A minibinder for an oyster scavenger receptor

The starting design was an 89-residue minibinder that sat with its third and fourth helices against a surface made mostly of loops. Its target was scavenger receptor class F member 1-like, from Saccostrea cucullata. All structures and effects described here were computed by a structural model and remain unverified by experiment.

Target sequence: MIEEKVFRRSFEVTVLIFFFVTIIRCGREKDSVVCIAGEALDKEANSCKPCPPGYFGFNCNESCPQGNYGNGCQSLCPQACRNTCDFITGKCLQPGNGHEKKLDH

Starting design: NHLSPKARRILELLEGIGGMSEAEVQEILRMVDEIAEDAVAVLILLNATQAMMSAAKHEPGGSERFRKLQRVQDRLAEIQKELRRRAQQ

The predicted pose of the binder on its target:
């Protein structure tokens, strides 16, 4: 018989079309808002907003990879920080205990 | 209704995006714009870029690949927002 990888891909496409169309046509204001990757639900606005600086992924659940920071993780840690900076702000992190982030110079 | 040949090519190119020049990344972005009316392809590519970005986070030297993938995902997200807006008119 003719097994088809096309059959499996058609199933995936059909399922995605169905969910996508249903979300758009039936309920712009449904009880649950579904956000795509790179966005999170803003409960106050009941809408999806882009991830805040330092985060990515579904519901912004992942922090930027080491060496990157900021909006969309697009900023590189300063070379002076040797890829060790605050993933939100890019400020150099000091090794040690405490709440100080100042360099000793 | 099948993933179009262009969308499949974009998916294949994304695997190697980390080694690409800026001109090559811009070509991918233009190809993404050319499939902007294919709502299913846009969704598939959004999900695929997210999976690749999560993997790149854990790869040695994956930082550049991650950033390029994020740029593609941002463009796809803009397209998806526009498709949703037009469908509501």

On binder helix 3, L46 rested on target I36, Q50 on target A37, G57 and F58, and M53 on target F56. S54 hydrogen-bonded to target E62, while K57 lay across target F56 and P65 and bonded to the backbone of target S63. On binder helix 4, F66 nestled against target F56, P65 and C73, and Q70 met target G72. Binder S63 and R67 both hydrogen-bonded to target N68, with R67 also engaging target Q74 and L76.

In each round, a script made substitutions in the template, meaning the best design so far. Residues belong to the binder unless marked as the target's.

1. D74→N/Q80→L/K81→R was predicted to be affinity-enhancing. These helix 4 positions had made no steady contact with the target. Now R81 formed a salt bridge with target E39 and L80 grazed target I36, while N74 stayed unengaged. The new charge pair seemed the likeliest contributor, although the substitutions were not separated. This design became the template.

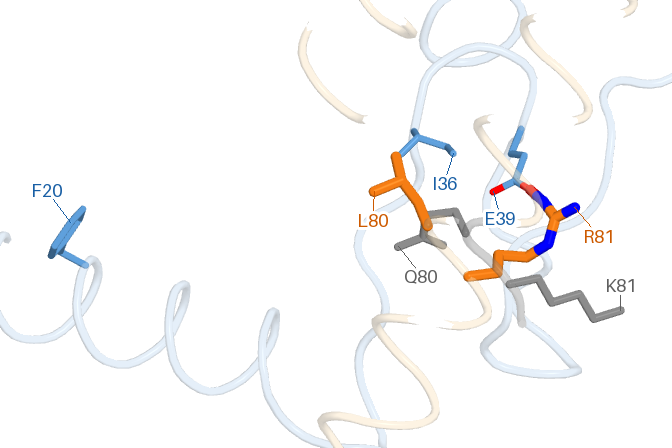
Q80→L/K81→R is shown with target F20, I36 and E39, with old side chains in gray, new ones in orange and target residues in blue. Here and below, any dashes link polar atoms that lie close in one sampled model; the discussion ignores those that don't recur across predictions.

2. The computed binding outcome for F66→Y/R67→Y/R84→P, compared with the template, was a large loss. F66 had sat against target F56, P65 and C73, R67 had engaged target N68 and L76, and R84 had brushed target I36. The variant could not be placed reliably, so its contacts were unknown. Crowding by the tyrosines or a helix disturbed by proline were both possible.

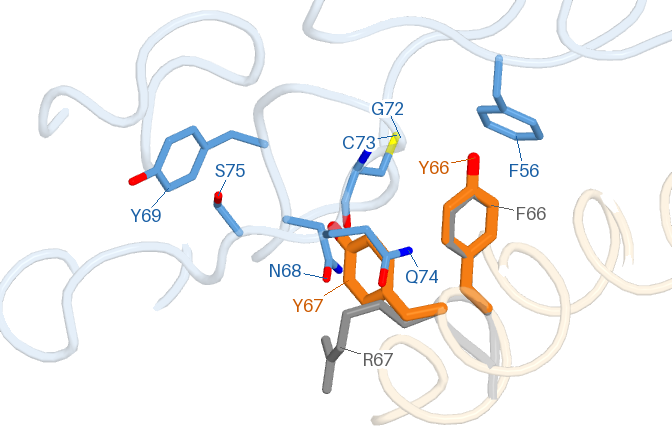
F66→Y/R67→Y is laid onto the earlier pose, near target F56, N68, C73 and Q74.

3. For M53→Y/S54→N/Q70→H, the model predicted impaired binding. Y53 kept target F56 and added target P65, and H70 reached target F56 and bonded to the backbone of target G72. However, N54 lost serine's hydrogen bond to target E62. The binder shifted, and K57 traded its original contacts for a salt bridge with target E62. The new interactions apparently did not repay the lost ones.

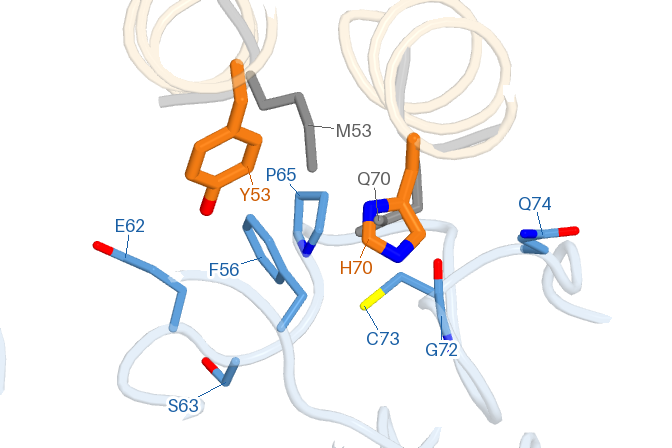
M53→Y/Q70→H is shown with target F56, P65 and G72, the old binder laid onto the new pose.

4. With S63→I, affinity was expected to stay about where it was. Isoleucine gave up serine's hydrogen bond to target N68 and only skimmed target Q66 and N68 in a shifted pose. That bond therefore looked dispensable. The template kept S63.

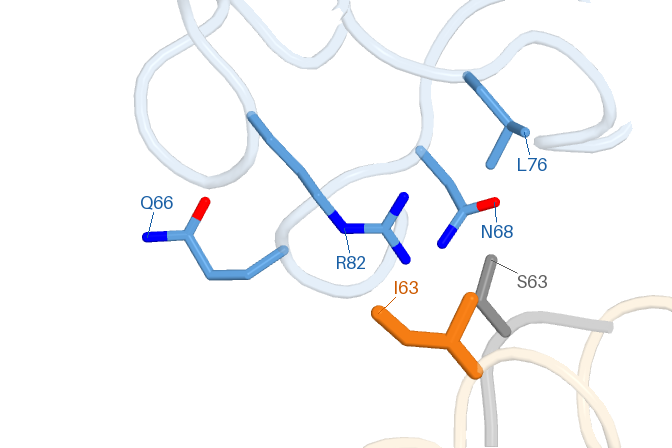
S63→I is shown with target Q66, N68, L76 and R82.

5. The F66→R substitution sharply reduced predicted affinity. Phenylalanine had covered the nonpolar patch of target F56, P65 and C73, and with arginine the model found no convincing placement. Burying a charge there would probably be costly, and this lone substitution suggested that F66 was an anchor.

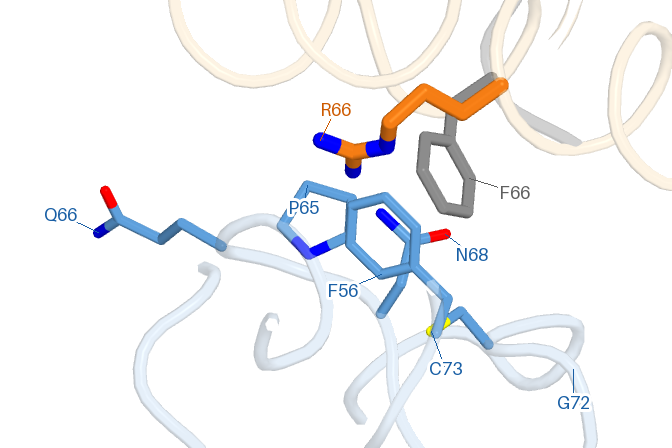
F66→R is laid onto the earlier pose, beside target F56, P65 and C73.

6. E37→D/L46→N was modelled as strongly affinity-enhancing. On helix 3, L46 had leaned on target I36 and A37, whereas N46 hydrogen-bonded to the backbone of target A37. R81 also settled against its partner, target E39. Loops often leave backbone groups free, which may explain why a small amide suited this spot. Position 37, in a binder loop, made no steady contact either way, though an indirect effect remained possible. Both substitutions entered the template.

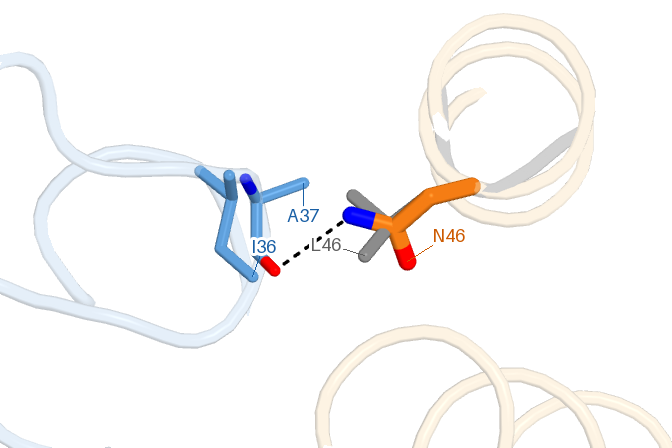
L46→N is shown with target I36 and A37, the old binder laid onto the new pose.

7. Against that template, the predicted binding outcome for Q70→Y was a gain. Glutamine on helix 4 had touched target G72, and tyrosine kept that contact while extending to target Q74. Because glycine has no side chain, it plausibly left room for a flat ring to lie along the loop. Y70 was carried forward.

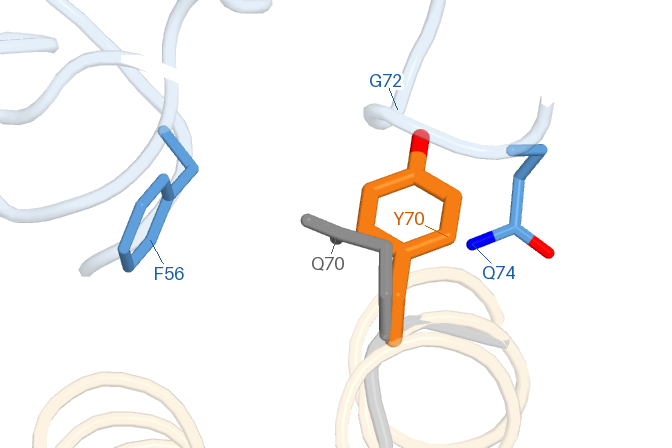
Q70→Y is shown with target F56, G72 and Q74.

8. Model output for Y70→F/A77→E/R84→V indicated greatly impaired binding. In a shifted pose, F70 met target F56, G72 and C73 but left target Q74. E77 pressed on target I36 and G38, where alanine had only grazed the former. V84 lost the salt bridge that R84 had by then formed with target E39, although K57 gained one with target E62. Removing a positive charge and adding a negative one near target E39 may have hurt, but no substitution was isolated.

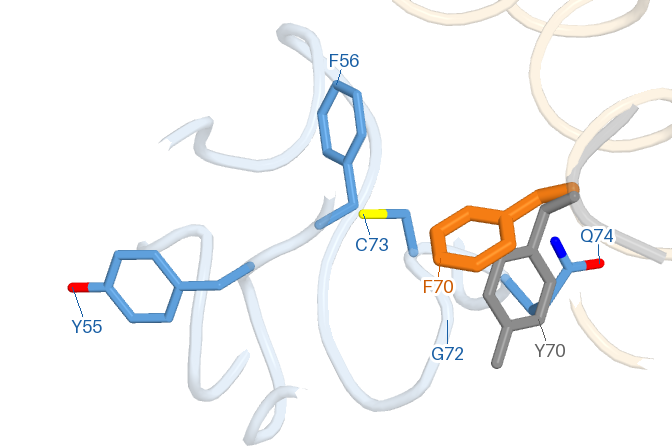
Y70→F is shown with target Y55, F56, G72, C73 and Q74.

9. With R67→L/Y70→D, affinity was expected to fall steeply. L67 still touched target Q74 but lost the hydrogen bonds to target N68 and Q74 and the contact with target L76. D70 merely skimmed the stretch that tyrosine had covered. Binder S63 also let go of target N68, while K57 paired with target E62. Helix 4 appeared to have lost much of its hold.

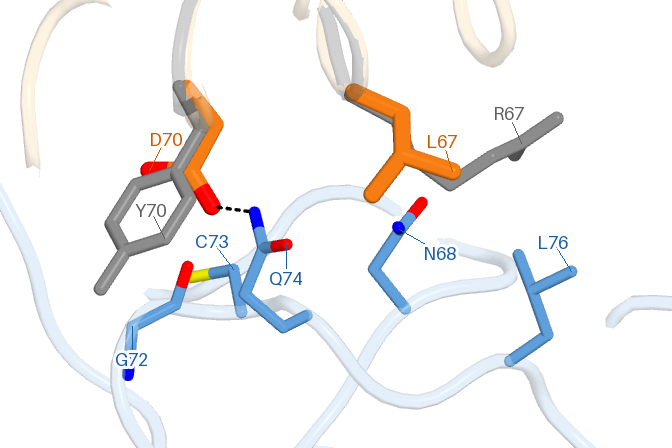
R67→L/Y70→D is shown with target N68, G72, Q74 and L76, the old binder laid onto the new pose.

10. The N47→S/Y70→L/L80→V substitutions greatly reduced computed affinity. S47 lost asparagine's faint contact with target A37 and F58, L70 kept target Q74 but not target G72, and V80 scarcely reached target I36. As the binder moved, L45, N46 and T49 found new contacts, but Q50 left target A37 and G57, and S54 released target E62. The smaller side chains may have been unable to support the earlier fit.

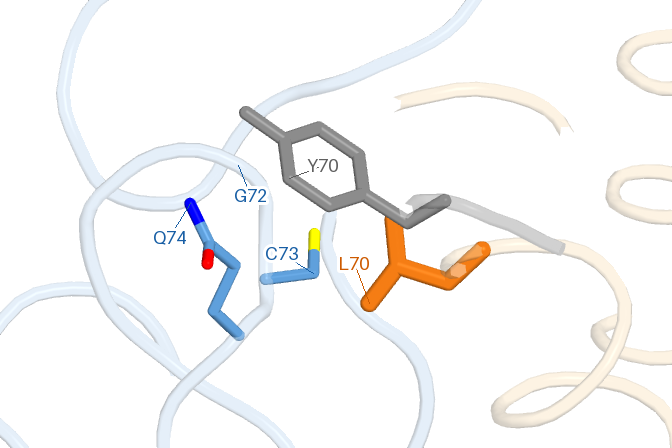
Y70→L is shown with target G72, C73 and Q74.

11. R67→L alone was predicted to be strongly affinity-reducing. Leucine still lay against target Q74 and L76, but the hydrogen bond to target N68 and the bond from the binder's backbone to target Q74 were gone. Nonpolar contact apparently could not replace the polar interactions that came with arginine.

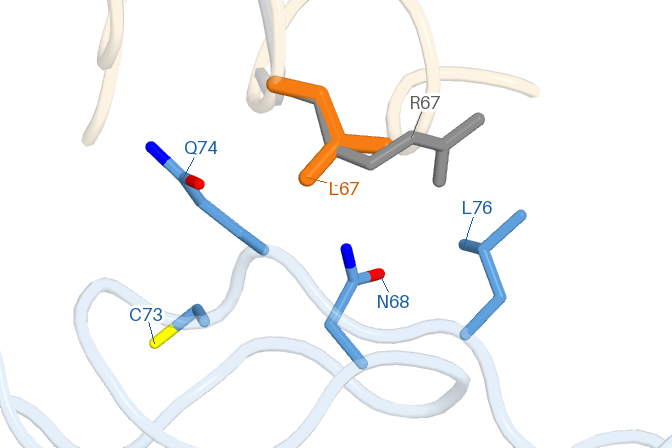
R67→L is shown with target N68, Q74 and L76, the old binder laid onto the new pose.

12. Relative to the template, the modelled binding outcome for N46→L/N47→D/R81→K was a heavy loss. L46 returned to target I36 and gave up the backbone bond to target A37, while D47 only brushed target F58. K81 kept the salt bridge to target E39 without arginine's close packing, and R84 lost its own bridge in the shifted pose. Losses on both helices probably added together.

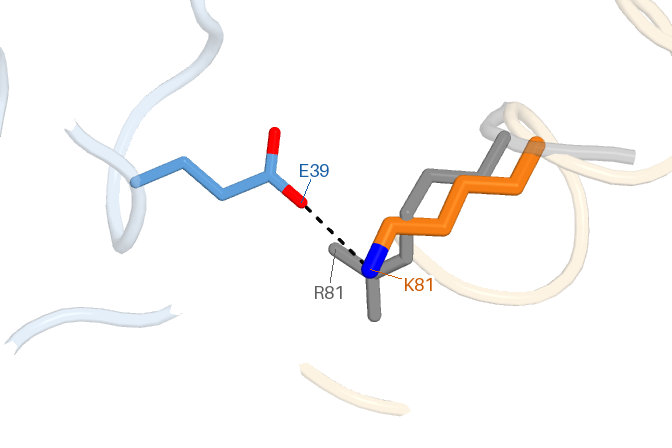
R81→K is shown with target E39, the old binder laid onto the new pose.

13. For S63→P/R84→K, the model predicted severely impaired binding. P63 met target G67 and bonded to target N68 through its own backbone. K84 left target E39 for target G27. The binder shifted, K57 swapped its bond to target S63 for a bridge to target E62, and R67 lost target N68 and rearranged its bonding to target Q74. Since position 63 had tolerated isoleucine, proline's rigidity or the lost R84 bridge seemed likelier causes than the missing hydroxyl.

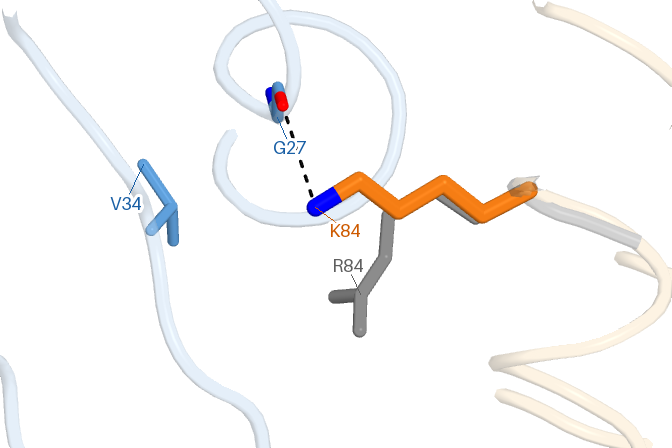
R84→K is shown with target G27 and V34, the old binder laid onto the new pose.

14. With S54→M, affinity was expected to hold roughly steady. Methionine replaced the hydrogen bond to target E62 with packing against target F56 and E62, and K57 gained a salt bridge to that glutamate. The exchange seemed about even, and the template kept S54.

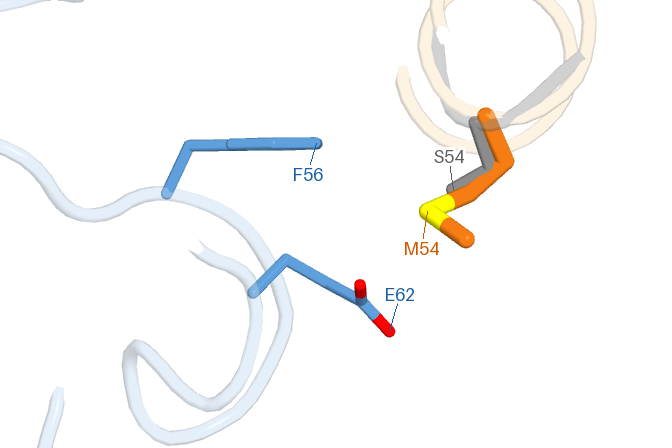
S54→M is shown with target F56 and E62, the old binder laid onto the new pose.

15. The N46→Y/N47→H/R84→K substitutions sharply reduced predicted affinity. N46 had bonded to target A37, N47 had grazed target A37 and F58, and R84 had paired with target E39. Larger rings might have crowded helix 3 against the target, but without a trustworthy pose the contacts could not explain the result.

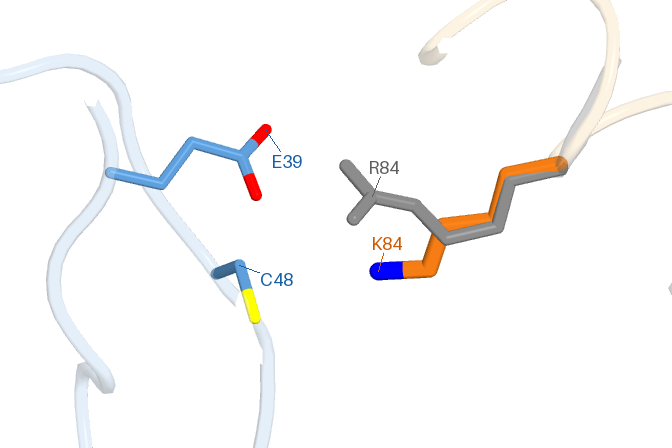
R84→K is laid onto the earlier pose, near target E39 and C48.

16. N46→L/N47→D/L80→Q was computed to be affinity-reducing. L46 again exchanged the backbone bond to target A37 for contact with target I36, and D47 just reached target F58. Q80 rested on target I36 as leucine had. The loss was milder than in round 12, which shared the substitutions at 46 and 47. That hinted at the value of keeping R81, although position 80 also differed.

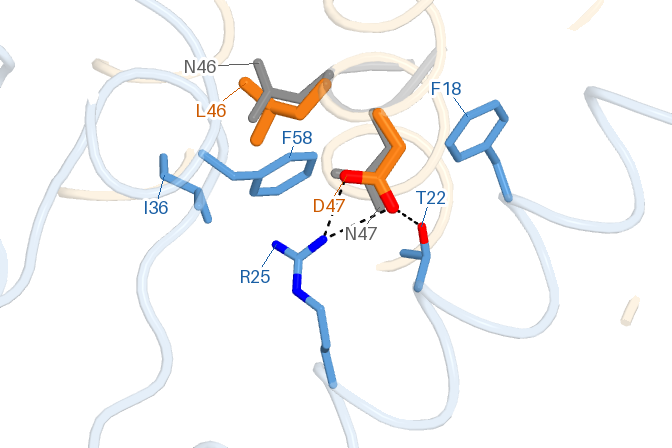
N46→L/N47→D is shown with target F18, T22, R25, I36 and F58, the old binder laid onto the new pose.

17. The predicted binding outcome for F66→V/Y70→F/A77→L, set against the template, was a large loss. V66 kept target P65 but lost target F56 and C73. F70 took up those residues and left target Q74, while L77 made fuller contact than alanine, meeting target I36 and G38. The pose moved, and K57 paired with target E62. Shrinking the F66 anchor was a plausible cause, though Y70→F had also featured in the loss of round 8.

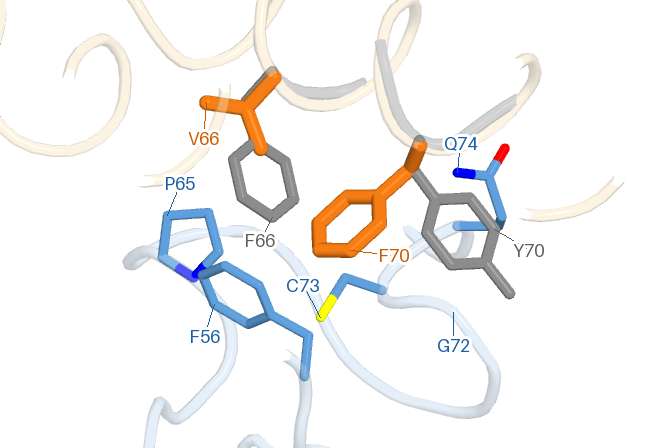
F66→V/Y70→F is shown with target F56, P65, C73 and Q74, the old binder laid onto the new pose.

The best design was the template from round 7, carrying E37→D/L46→N/Q70→Y/D74→N/Q80→L/K81→R. It was predicted to bind far better than the start, and its interface was modelled with confidence.

Final design: NHLSPKARRILELLEGIGGMSEAEVQEILRMVDEIADDAVAVLILNNATQAMMSAAKHEPGGSERFRKLYRVQNRLAEILRELRRRAQQ

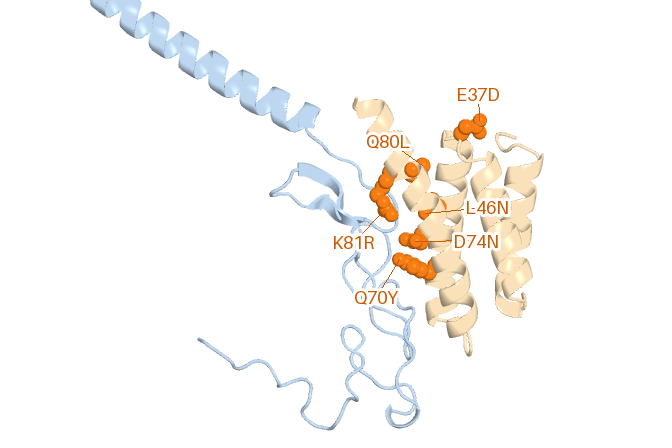
The whole final complex is shown with the target in pale blue, the binder in pale orange and side chains that differ from the start as orange spheres.

Taken together, the predictions favored a binder anchored by helix 4, with phenylalanine at 66 on target F56, P65 and C73, arginine at 67 bonding to target N68, and tyrosine at 70 across target G72 and Q74. Single substitutions supported each of these choices. Evidence from combined substitutions favored a small amide at 46 for the backbone of target A37, and arginines at 81 and 84 for target E39, with L80 resting on target I36. Q50, M53 and K57 completed the contact around target F56 and F58 but were never varied alone. Positions 54 and 63 each tolerated a nonpolar replacement for serine.

The predictions disfavored a positive charge at 66 and leucine at 67. Within combinations, they also went against valine or tyrosine at 66, every tested replacement of Y70, leucine or tyrosine at 46, lysine in place of R81 or R84, and proline in helix 4. Extra contacts alone were a poor guide: the bridge from K57 to target E62 appeared repeatedly and never accompanied a predicted gain. What the predictions favored was aromatic cover for this target's nonpolar loop surface, flanked by hydrogen-bond partners for its A37 backbone and N68, and arginine facing its E39.